Scientist: The starting design is an antibody Fv against an N-acetyltransferase from Paenibacillus.

Target: MMRQIPLDDVQAVLELLALQTTAYLVEAGLIGYKDIPPLRDSPLTLRCSKETFTGYYVNDREEGREELAGAIAWEEKGTELTITRMMVHSRHFRQGIASALIRHALTTNPQAGRFVVSTGEANLPAVRLYEKFGFHRTGKRTIAPSIALVTFEKIRGIQ

Starting design: VH: QVQLVQSGAEVKKPGASVKVSCKASGYTFTDFNIHWVRQAPGQGLEWMGWIDPYNGITNFAQIFQGRVTLTRDTSISTAYMDLNRLKSDDTAVYYCARLRGAGVWGGEYGDDVWGAGTTVTVSS VL: DIQMTQSPSSLSASVGDRVTITCQASQDILKNLNWYQQQPGKAPKLLIYDATRLETGVPSRFSGSGSGTDFTFTISSLQPEDIGTYYCQQDYELYTFGGGTKLEIK

Here is the predicted structure of the unmutated complex.
């Protein structure tokens, strides 16, 4: 189930970093560019982060313990919320985890009038997912030769 | 506080080269791209190129391709712009600027921190 | 290359006036448009990014609107400190500045 990840808990941070590395290596492969910022993190940079991290946990029936299968991170600035990270472990793909994480961010932040997220243009699964949730393209930025990020926004209708 | 400190004014002859430095402080240098922008006397702003200080990848405006080289030294948090085969119309103020959001994937954009500029005068 | 056409090239207005500056892109650039202020003798300062988003610490009298090819920058009530030159910049495909709008106070 979903709950906030405690960044002051060393074990929680190490588990988050392992998830983040696995998930963003998949994105790096899809877009053909390895030096993306989420792959530059360390335990220290995550512990010092000002982002809010929410984890999606599943039960490991063989060990009787919870496993972090996905996470979403955001930052707030006034009435604007930027989704800064969205990750699902590759062994948990196609279980609706990414959709649940996005829905959680949209529903638990009623004060936000505008949501923003970016992803690699060539990360078509992520692009389609954000469009499904009513995000629409507002920008594009080249980050390396032939490699671009696309930016999406969703407006709640009240600012 | 976040700042970019540029090297001093240069006077050059046509055909020479110039190297302008831009030292970053108050933030993690490798997390943000550095842009180079120039402004000829009485003219508007002209983008020259950018460098990602993490890996040294660069991109340039077409008119500068082959004349400009962008480099950095991460050990001293400093970016460099080299312009060769100088002409009199290269006389300008050269700015470095930091691109917002490079440290967080999908962040905000725009050049949020600027150096004070370096005047380069090219005259015979 | 994407060209940015900025209008007017200069204008003069009184304190308290509403000031409007326009910027037109040669192709659809979505909301990839930033606005900068350059006061005399100073480096540019970012005011607005992503066409409409106000930079931290920038007064609310400044605003931006538009998408696609047509963009507008507005100062709702001109103040004496707003003198300078204003530039739009596209960041959709590489980077291109508009020609600038020099703003003078009567």
């Amino acid at each position: 189930m979903m709950r906030q990840i405690p960044l002051d808990d060393v074990q929680a941070v190490l588990e988050l970093l392992a998830l983040q590395t696995t998930a963003y290596l998949v994105e790096a492969g899809l877009i053909g560019y390895k030096d993306i910022p989420p792959l530059r993190d360390s335990p220290l940079t995550l512990r010092c982060s000002k982002e809010t991290f929410t984890g999606y946990y599943v039960n490991d029936r063989e060990e009787g313990r919870e496993e972090l299968a996905g996470a979403i991170a955001w930052e707030e600035k006034g009435t604007e919320l930027t989704i800064t990270r969205m990750m699902v472990h590759s062994r948990h793909f196609r279980q609706g985890i990414a959709s649940a994480l996005i829905r959680h961010a949209l529903t638990t932040n009623p004060q936000a009038g505008r949501f923003v997220v970016s992803t690699g243009e060539a990360n078509l699964p992520a692009v389609r997912l954000y469009e499904k949730f009513g995000f629409h393209r507002t920008g594009k930025r080249t980050i390396a030769p032939s490699i671009a990020l696309v930016t999406f926004e969703k407006i709640r209708g009240i600012q | 506080q976040v700042q970019l400190v540029q090297s001093g004014a240069e006077v050059k002859k046509p055909g020479a080269s110039v190297k302008v430095s831009c030292k970053a402080s108050g933030y993690t240098f490798t997390d943000f791209n550095i842009h180079w922008v120039r402004q000829a006397p009485g003219q508007g702003l002209e983008w020259m190129g950018w460098i990602d200080p993490y890996n040294g990848i660069t991109n340039f405006a077409q008119i500068f391709q082959g004349r400009v080289t962008l480099t950095r030294d991460t050990s001293i948090s400093t970016a460099y712009m080299d312009l060769n085969r100088l002409k009199s119309d290269d006389t300008a103020v050269y700015y470095c600027a930091r691109l917002r959001g490079a440290g967080v994937w999908g962040g905000e954009y725009g050049d949020d921190v600027w150096g004070a500029g370096t005047t380069v005068t090219v005259s015979s | 290359d994407i060209q940015m056409t900025q209008s007017p090239s200069s204008l003069s207005a009184s304190v308290g006036d509403r000031v409007t500056i326009t910027c037109q892109a040669s192709q659809d650039i979505l909301k990839n448009l930033n606005w900068y202020q350059q006061q005399p003798g100073k480096a540019p300062k970012l005011l607005i990014y992503d066409a409409t988003r106000l930079e931290t610490g920038v007064p609310s009298r400044f605003s931006g609107s538009g998408s696609g090819t047509d963009f507008t920058f507005t100062i709702s009530s001109l103040q004496p400190e707003d003198i300078g030159t204003y530039y739009c910049q596209q960041d959709y495909e590489l980077y291109t500045f508009g020609g600038g709008t020099k703003l003078e106070i009567k």

Numbering is sequential along each chain. How does the antibody sit?

Colleague: Heavy Trp105 in CDR-H3 nestles among the target's Ile31, Ile36, Pro37, Pro38 and Leu149. CDR-H2 meets target Tyr33, Asp35 and Arg40, while CDR-L1 follows the target strand from Thr138 to Lys140. All structures and binding changes here are computed predictions, not measurements.

Scientist: What does light arginine 53 to aspartate do in CDR-L2?

Colleague: Predicted affinity falls sharply. The arginine forms a salt bridge with target Glu80, despite lying against the positive target Arg114. Aspartate would put two acids together, a plausible cause, though the mutant has no reliable pose to inspect.

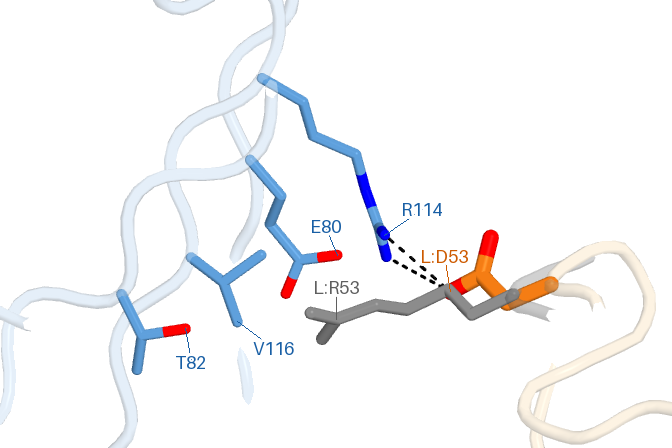
Light arginine 53 to aspartate, with the old side chain gray, the new one orange, and target residues including Glu80 and Arg114 blue. These views use one predicted model apiece and draw its polar contacts as dashes; the text counts only contacts that most of the models share.

Scientist: And heavy tyrosine 54 to isoleucine, in CDR-H2?

Colleague: That is expected to hurt badly. The tyrosine rests against target Asp35 and Arg40, and the mutant cannot be placed with confidence. A branched aliphatic group may be a poor substitute for a flat ring on this charged surface.

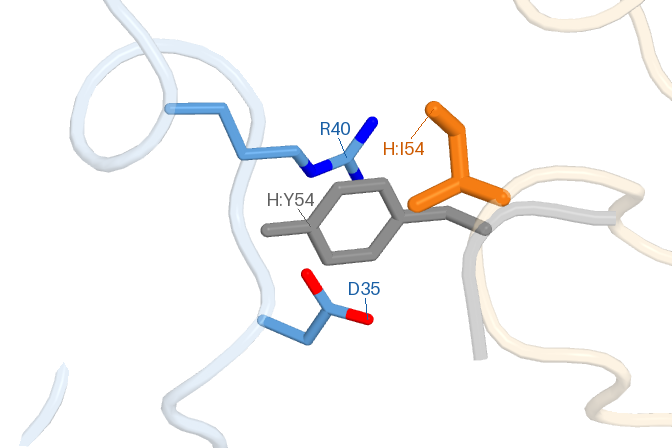
Heavy tyrosine 54 to isoleucine, beside target Asp35 and Arg40.

Scientist: What about heavy isoleucine 57 to tryptophan together with heavy tryptophan 105 to methionine?

Colleague: This is a much poorer predicted binder, with an uncertain pose. In the parent, heavy Ile57 in CDR-H2 touches target Tyr33, and heavy Trp105 fills the hydrophobic pocket. Methionine might underfill that pocket, but either mutation could be responsible.

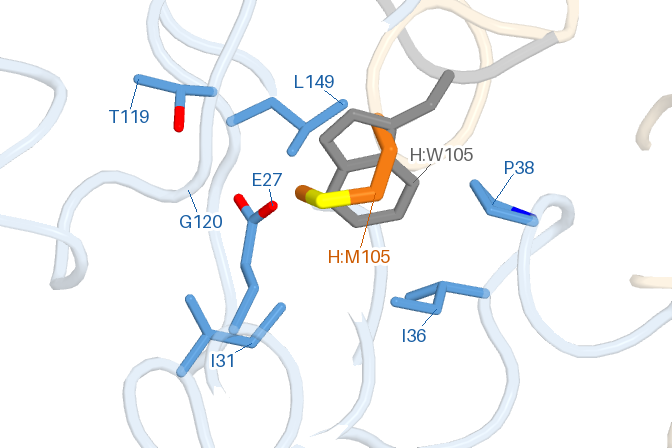
Heavy tryptophan 105 to methionine, among target Ile31, Ile36, Pro38 and Leu149.

Scientist: How does heavy glycine 103 to isoleucine fare, in CDR-H3?

Colleague: Predicted affinity rises, and this mutant becomes the parent. Glycine only grazes target Pro37, whereas isoleucine packs against target Thr82. The added nonpolar contact appears to outweigh a lost salt bridge between light Lys31 and target Glu153.

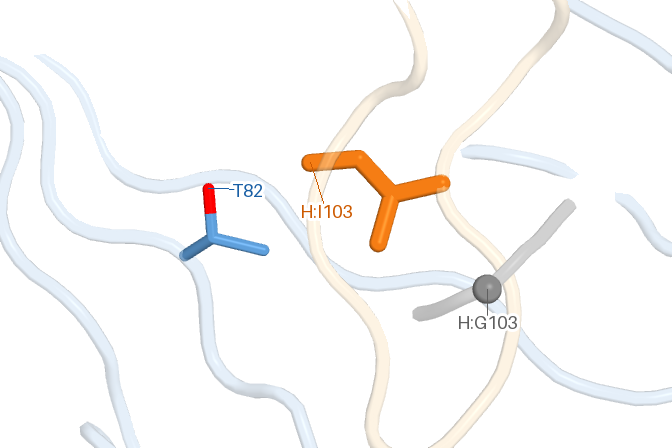
Heavy glycine 103 to isoleucine near target Thr82, with the old binder laid onto the new pose.

Scientist: Take light aspartate 91 to histidine, in CDR-L3.

Colleague: The modelled interaction gets far weaker, and no dependable pose emerges. The aspartate only brushes target Lys140 and Arg141, but both are positive, so its charge may matter more than that light contact suggests.

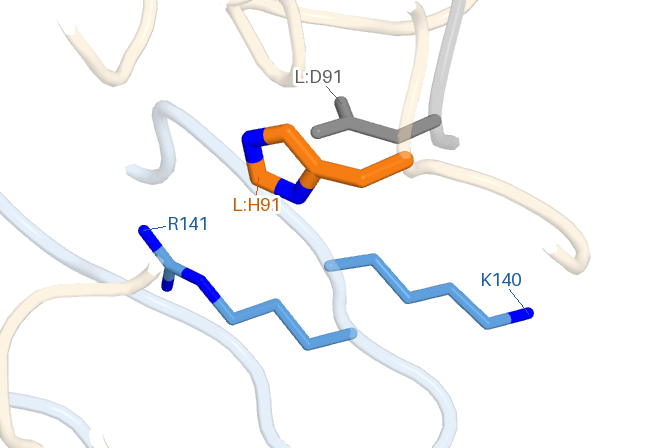
Light aspartate 91 to histidine, near target Lys140 and Arg141.

Scientist: What happens with heavy isoleucine 57 to tyrosine?

Colleague: It is expected to hurt. In this parent the isoleucine lies against target Tyr33 and Ala144, while tyrosine finds no lasting contact. Salt bridges appear elsewhere, to target Lys77, Arg114 and Glu153, but apparently do not compensate.

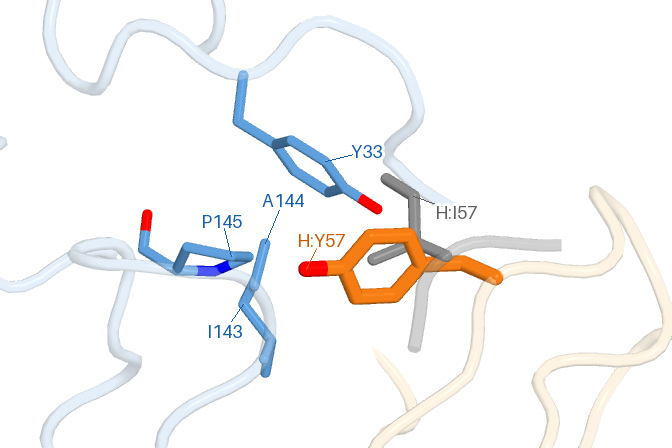
Heavy isoleucine 57 to tyrosine, with target Tyr33, Ile143, Ala144 and Pro145.

Scientist: And heavy alanine 102 to valine, in CDR-H3?

Colleague: That gives a better predicted binder, which takes over as parent. Alanine just reaches target Arg141, while valine also skims target Ser118, Leu149 and Thr151. Heavy Arg100 gains a backbone hydrogen bond to target Arg141, and light Thr56 gains a hydrogen bond to target Lys77. A little more bulk may help seat the loop.

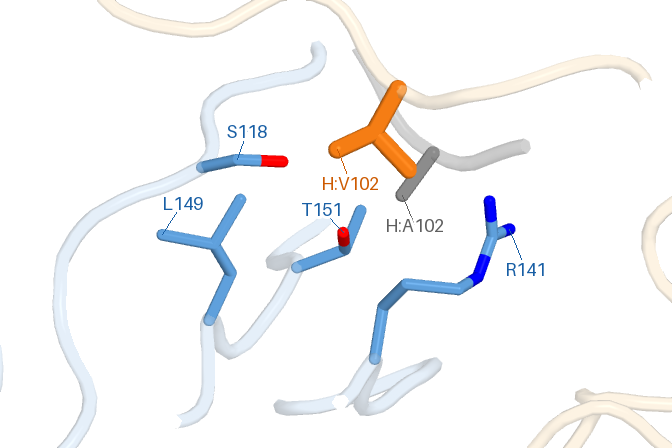
Heavy alanine 102 to valine, among target Ser118, Arg141, Leu149 and Thr151.

Scientist: At the same position, what about heavy valine 102 to leucine?

Colleague: Predicted affinity falls, so valine stays. Leucine presses against target Arg141 but gives up the other light contacts. The site seems to suit a compact branched side chain better than a longer one.

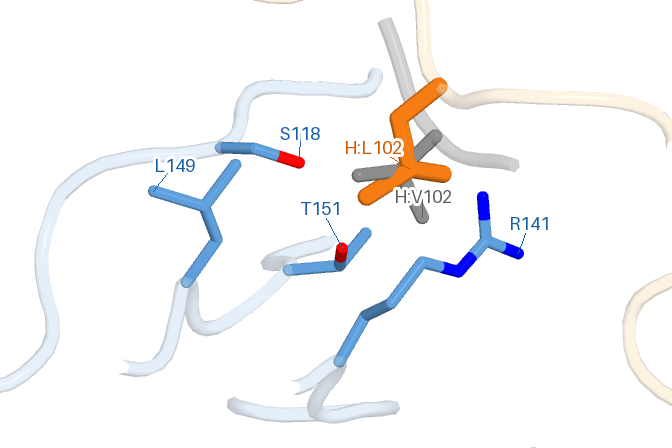
Heavy valine 102 to leucine, among target Ser118, Arg141, Leu149 and Thr151.

Scientist: Suppose heavy glycine 106 to tyrosine, in CDR-H3, comes with light glutamate 93 to leucine, in CDR-L3.

Colleague: The modelled interaction weakens greatly. The glycine shares a backbone hydrogen bond with target Thr84, which tyrosine trades for packing against target Pro37 and Arg85. Heavy Arg100 loses its bond to target Arg141, and heavy Ile103 leaves target Thr82 and Thr84, suggesting a displaced loop. The leucine also loses the glutamate's faint contacts with target Lys140 and Thr142, so neither mutation can be singled out.

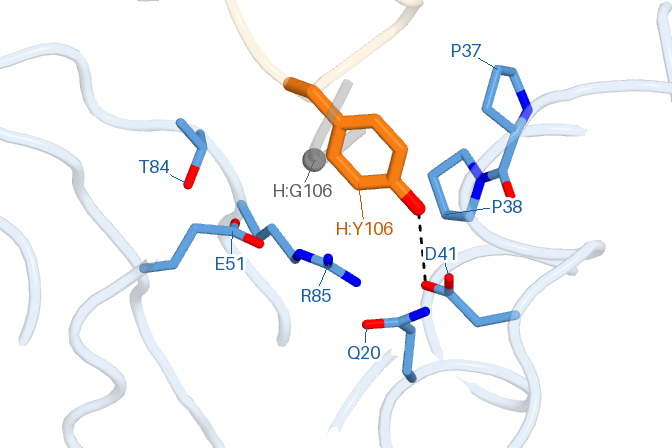
Heavy glycine 106 to tyrosine, near target Pro37, Thr84 and Arg85.

Scientist: What of heavy tyrosine 54 to glutamine with heavy valine 102 to serine?

Colleague: Predicted affinity drops steeply, leaving no trustworthy pose. The pair removes both the ring beside target Asp35 and Arg40 and the nonpolar group near target Leu149. Either loss could matter.

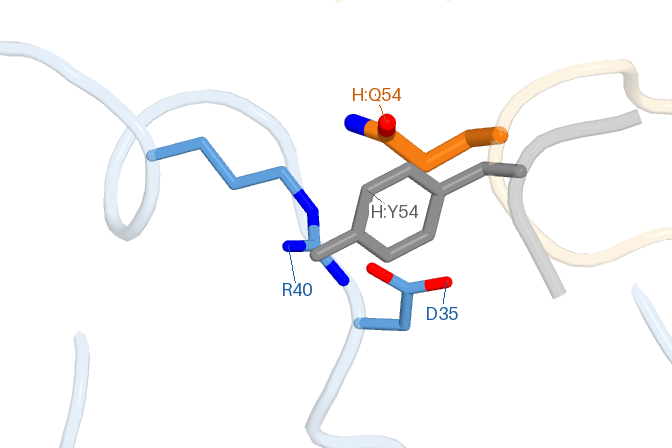
Heavy tyrosine 54 to glutamine, beside target Asp35 and Arg40.

Scientist: And heavy tyrosine 54 to serine alone?

Colleague: It is a far poorer predicted binder. Serine scarcely reaches target Asp35 and loses target Arg40. Together with the isoleucine mutant, this suggests that the broad aromatic ring is what counts.

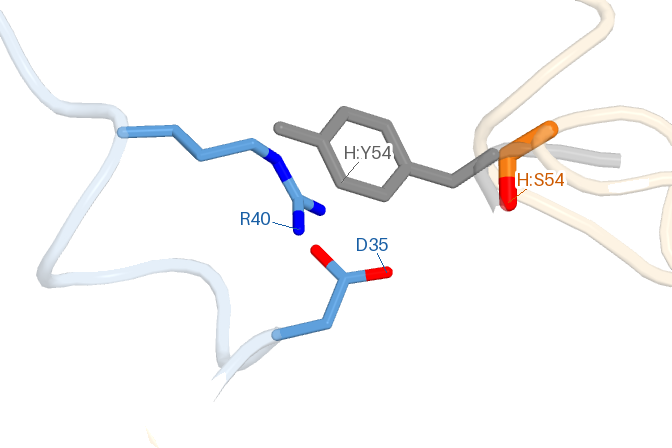
Heavy tyrosine 54 to serine, beside target Asp35 and Arg40.

Scientist: In CDR-L1, how about light leucine 30 to arginine plus light asparagine 32 to aspartate?

Colleague: That is expected to hurt severely, and the mutant's placement is unresolved. The leucine covers target Thr138 and Gly139, and the asparagine hydrogen bonds to the backbone of target Lys140. Aspartate lacks the amide's donor group, and arginine adds positive charge near a basic stretch, so both are suspects.

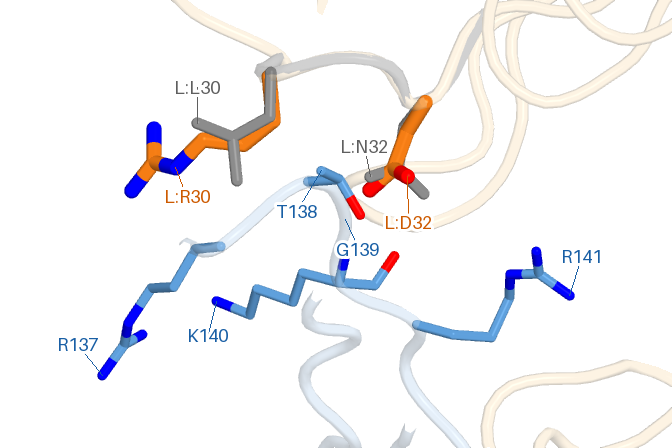
Light leucine 30 to arginine and asparagine 32 to aspartate along target Arg137 to Arg141, with the mutant laid onto the parent's pose.

Scientist: What does light leucine 30 to isoleucine do?

Colleague: The modelled interaction gets weaker. Packing shifts from target Thr138 and Gly139 to target Arg137 and Thr138. These side chains are isomers, so shape probably matters here beyond hydrophobicity.

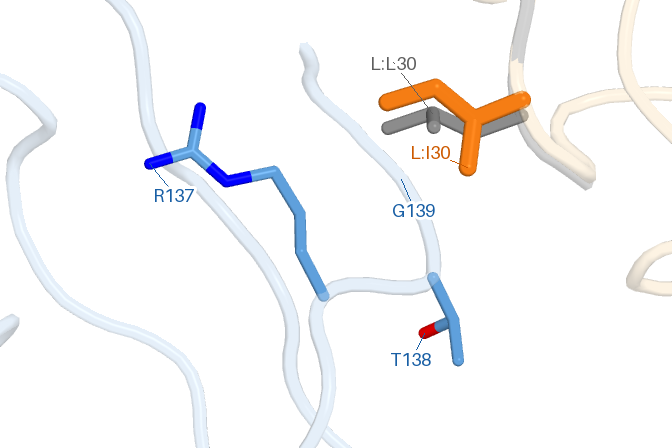
Light leucine 30 to isoleucine, beside target Arg137, Thr138 and Gly139.

Scientist: And heavy glycine 107 to methionine with heavy tyrosine 109 to aspartate, both in CDR-H3?

Colleague: The pair is expected to help, and both are kept. Methionine reaches target Pro37, where glycine has no stable contact. Aspartate exchanges the tyrosine's glancing contacts with target Glu80 and Thr82 for a salt bridge to target Lys77. Heavy Val102 settles against target Arg141 and Leu149, and light Asp91 gains a backbone hydrogen bond to that arginine. Meanwhile heavy Ile103 loses target Thr84, and light Thr56 loses target Lys77. The two mutations' contributions cannot be separated.

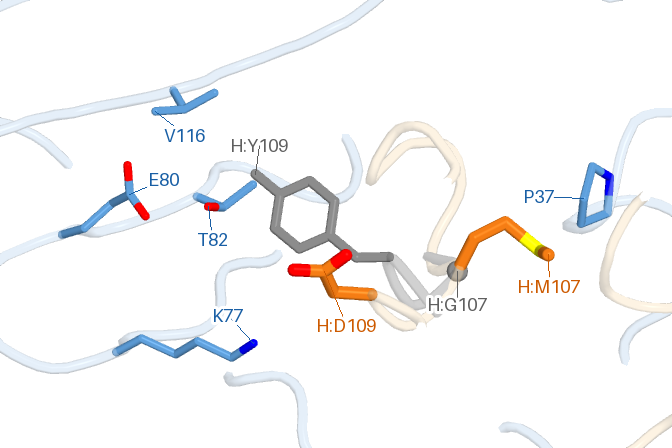
Heavy glycine 107 to methionine and tyrosine 109 to aspartate, with target Pro37, Lys77, Glu80 and Thr82.

Scientist: Which design comes out best overall?

Colleague: That last mutant, a far better predicted binder than the start, with a confidently modelled interface. It carries heavy Val102, Ile103, Met107 and Asp109, all in CDR-H3.

Final design: VH: QVQLVQSGAEVKKPGASVKVSCKASGYTFTDFNIHWVRQAPGQGLEWMGWIDPYNGITNFAQIFQGRVTLTRDTSISTAYMDLNRLKSDDTAVYYCARLRGVIVWGMEDGDDVWGAGTTVTVSS VL: DIQMTQSPSSLSASVGDRVTITCQASQDILKNLNWYQQQPGKAPKLLIYDATRLETGVPSRFSGSGSGTDFTFTISSLQPEDIGTYYCQQDYELYTFGGGTKLEIK

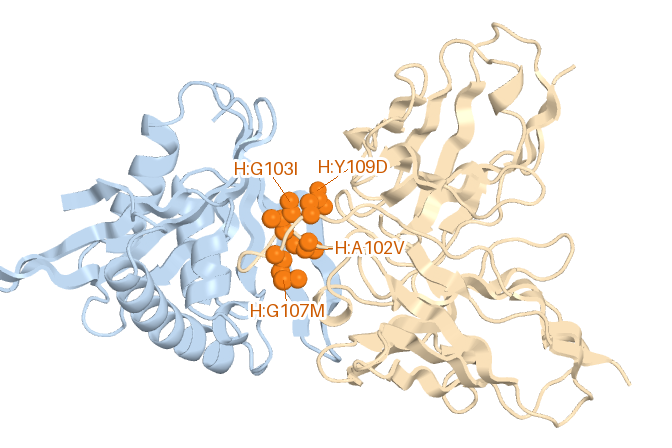
The whole final complex, with the target pale blue, the binder pale orange, and side chains that differ from the start as orange spheres.

Scientist: So what does this target want from a binder?

Colleague: The predictions favor a largely nonpolar CDR-H3 tip, with heavy Trp105 in the hydrophobic pocket, compact Val102 and Ile103 against the target's strands, and heavy Gly106 bonded to the backbone of target Thr84. Heavy Met107 and Asp109 are favored as a pair, facing target Pro37 and Lys77. Around that loop, they favor an aromatic ring at heavy 54, isoleucine at heavy 57, and light Leu30 and Asn32 along the target strand. Charges should complement each other, with light Arg53 facing target Glu80 and light Asp91 facing target Arg141. The predictions argue against reversing or removing those charges, replacing the ring at heavy 54, reshaping light Leu30, or going bulkier than isoleucine at heavy 57 or valine at heavy 102.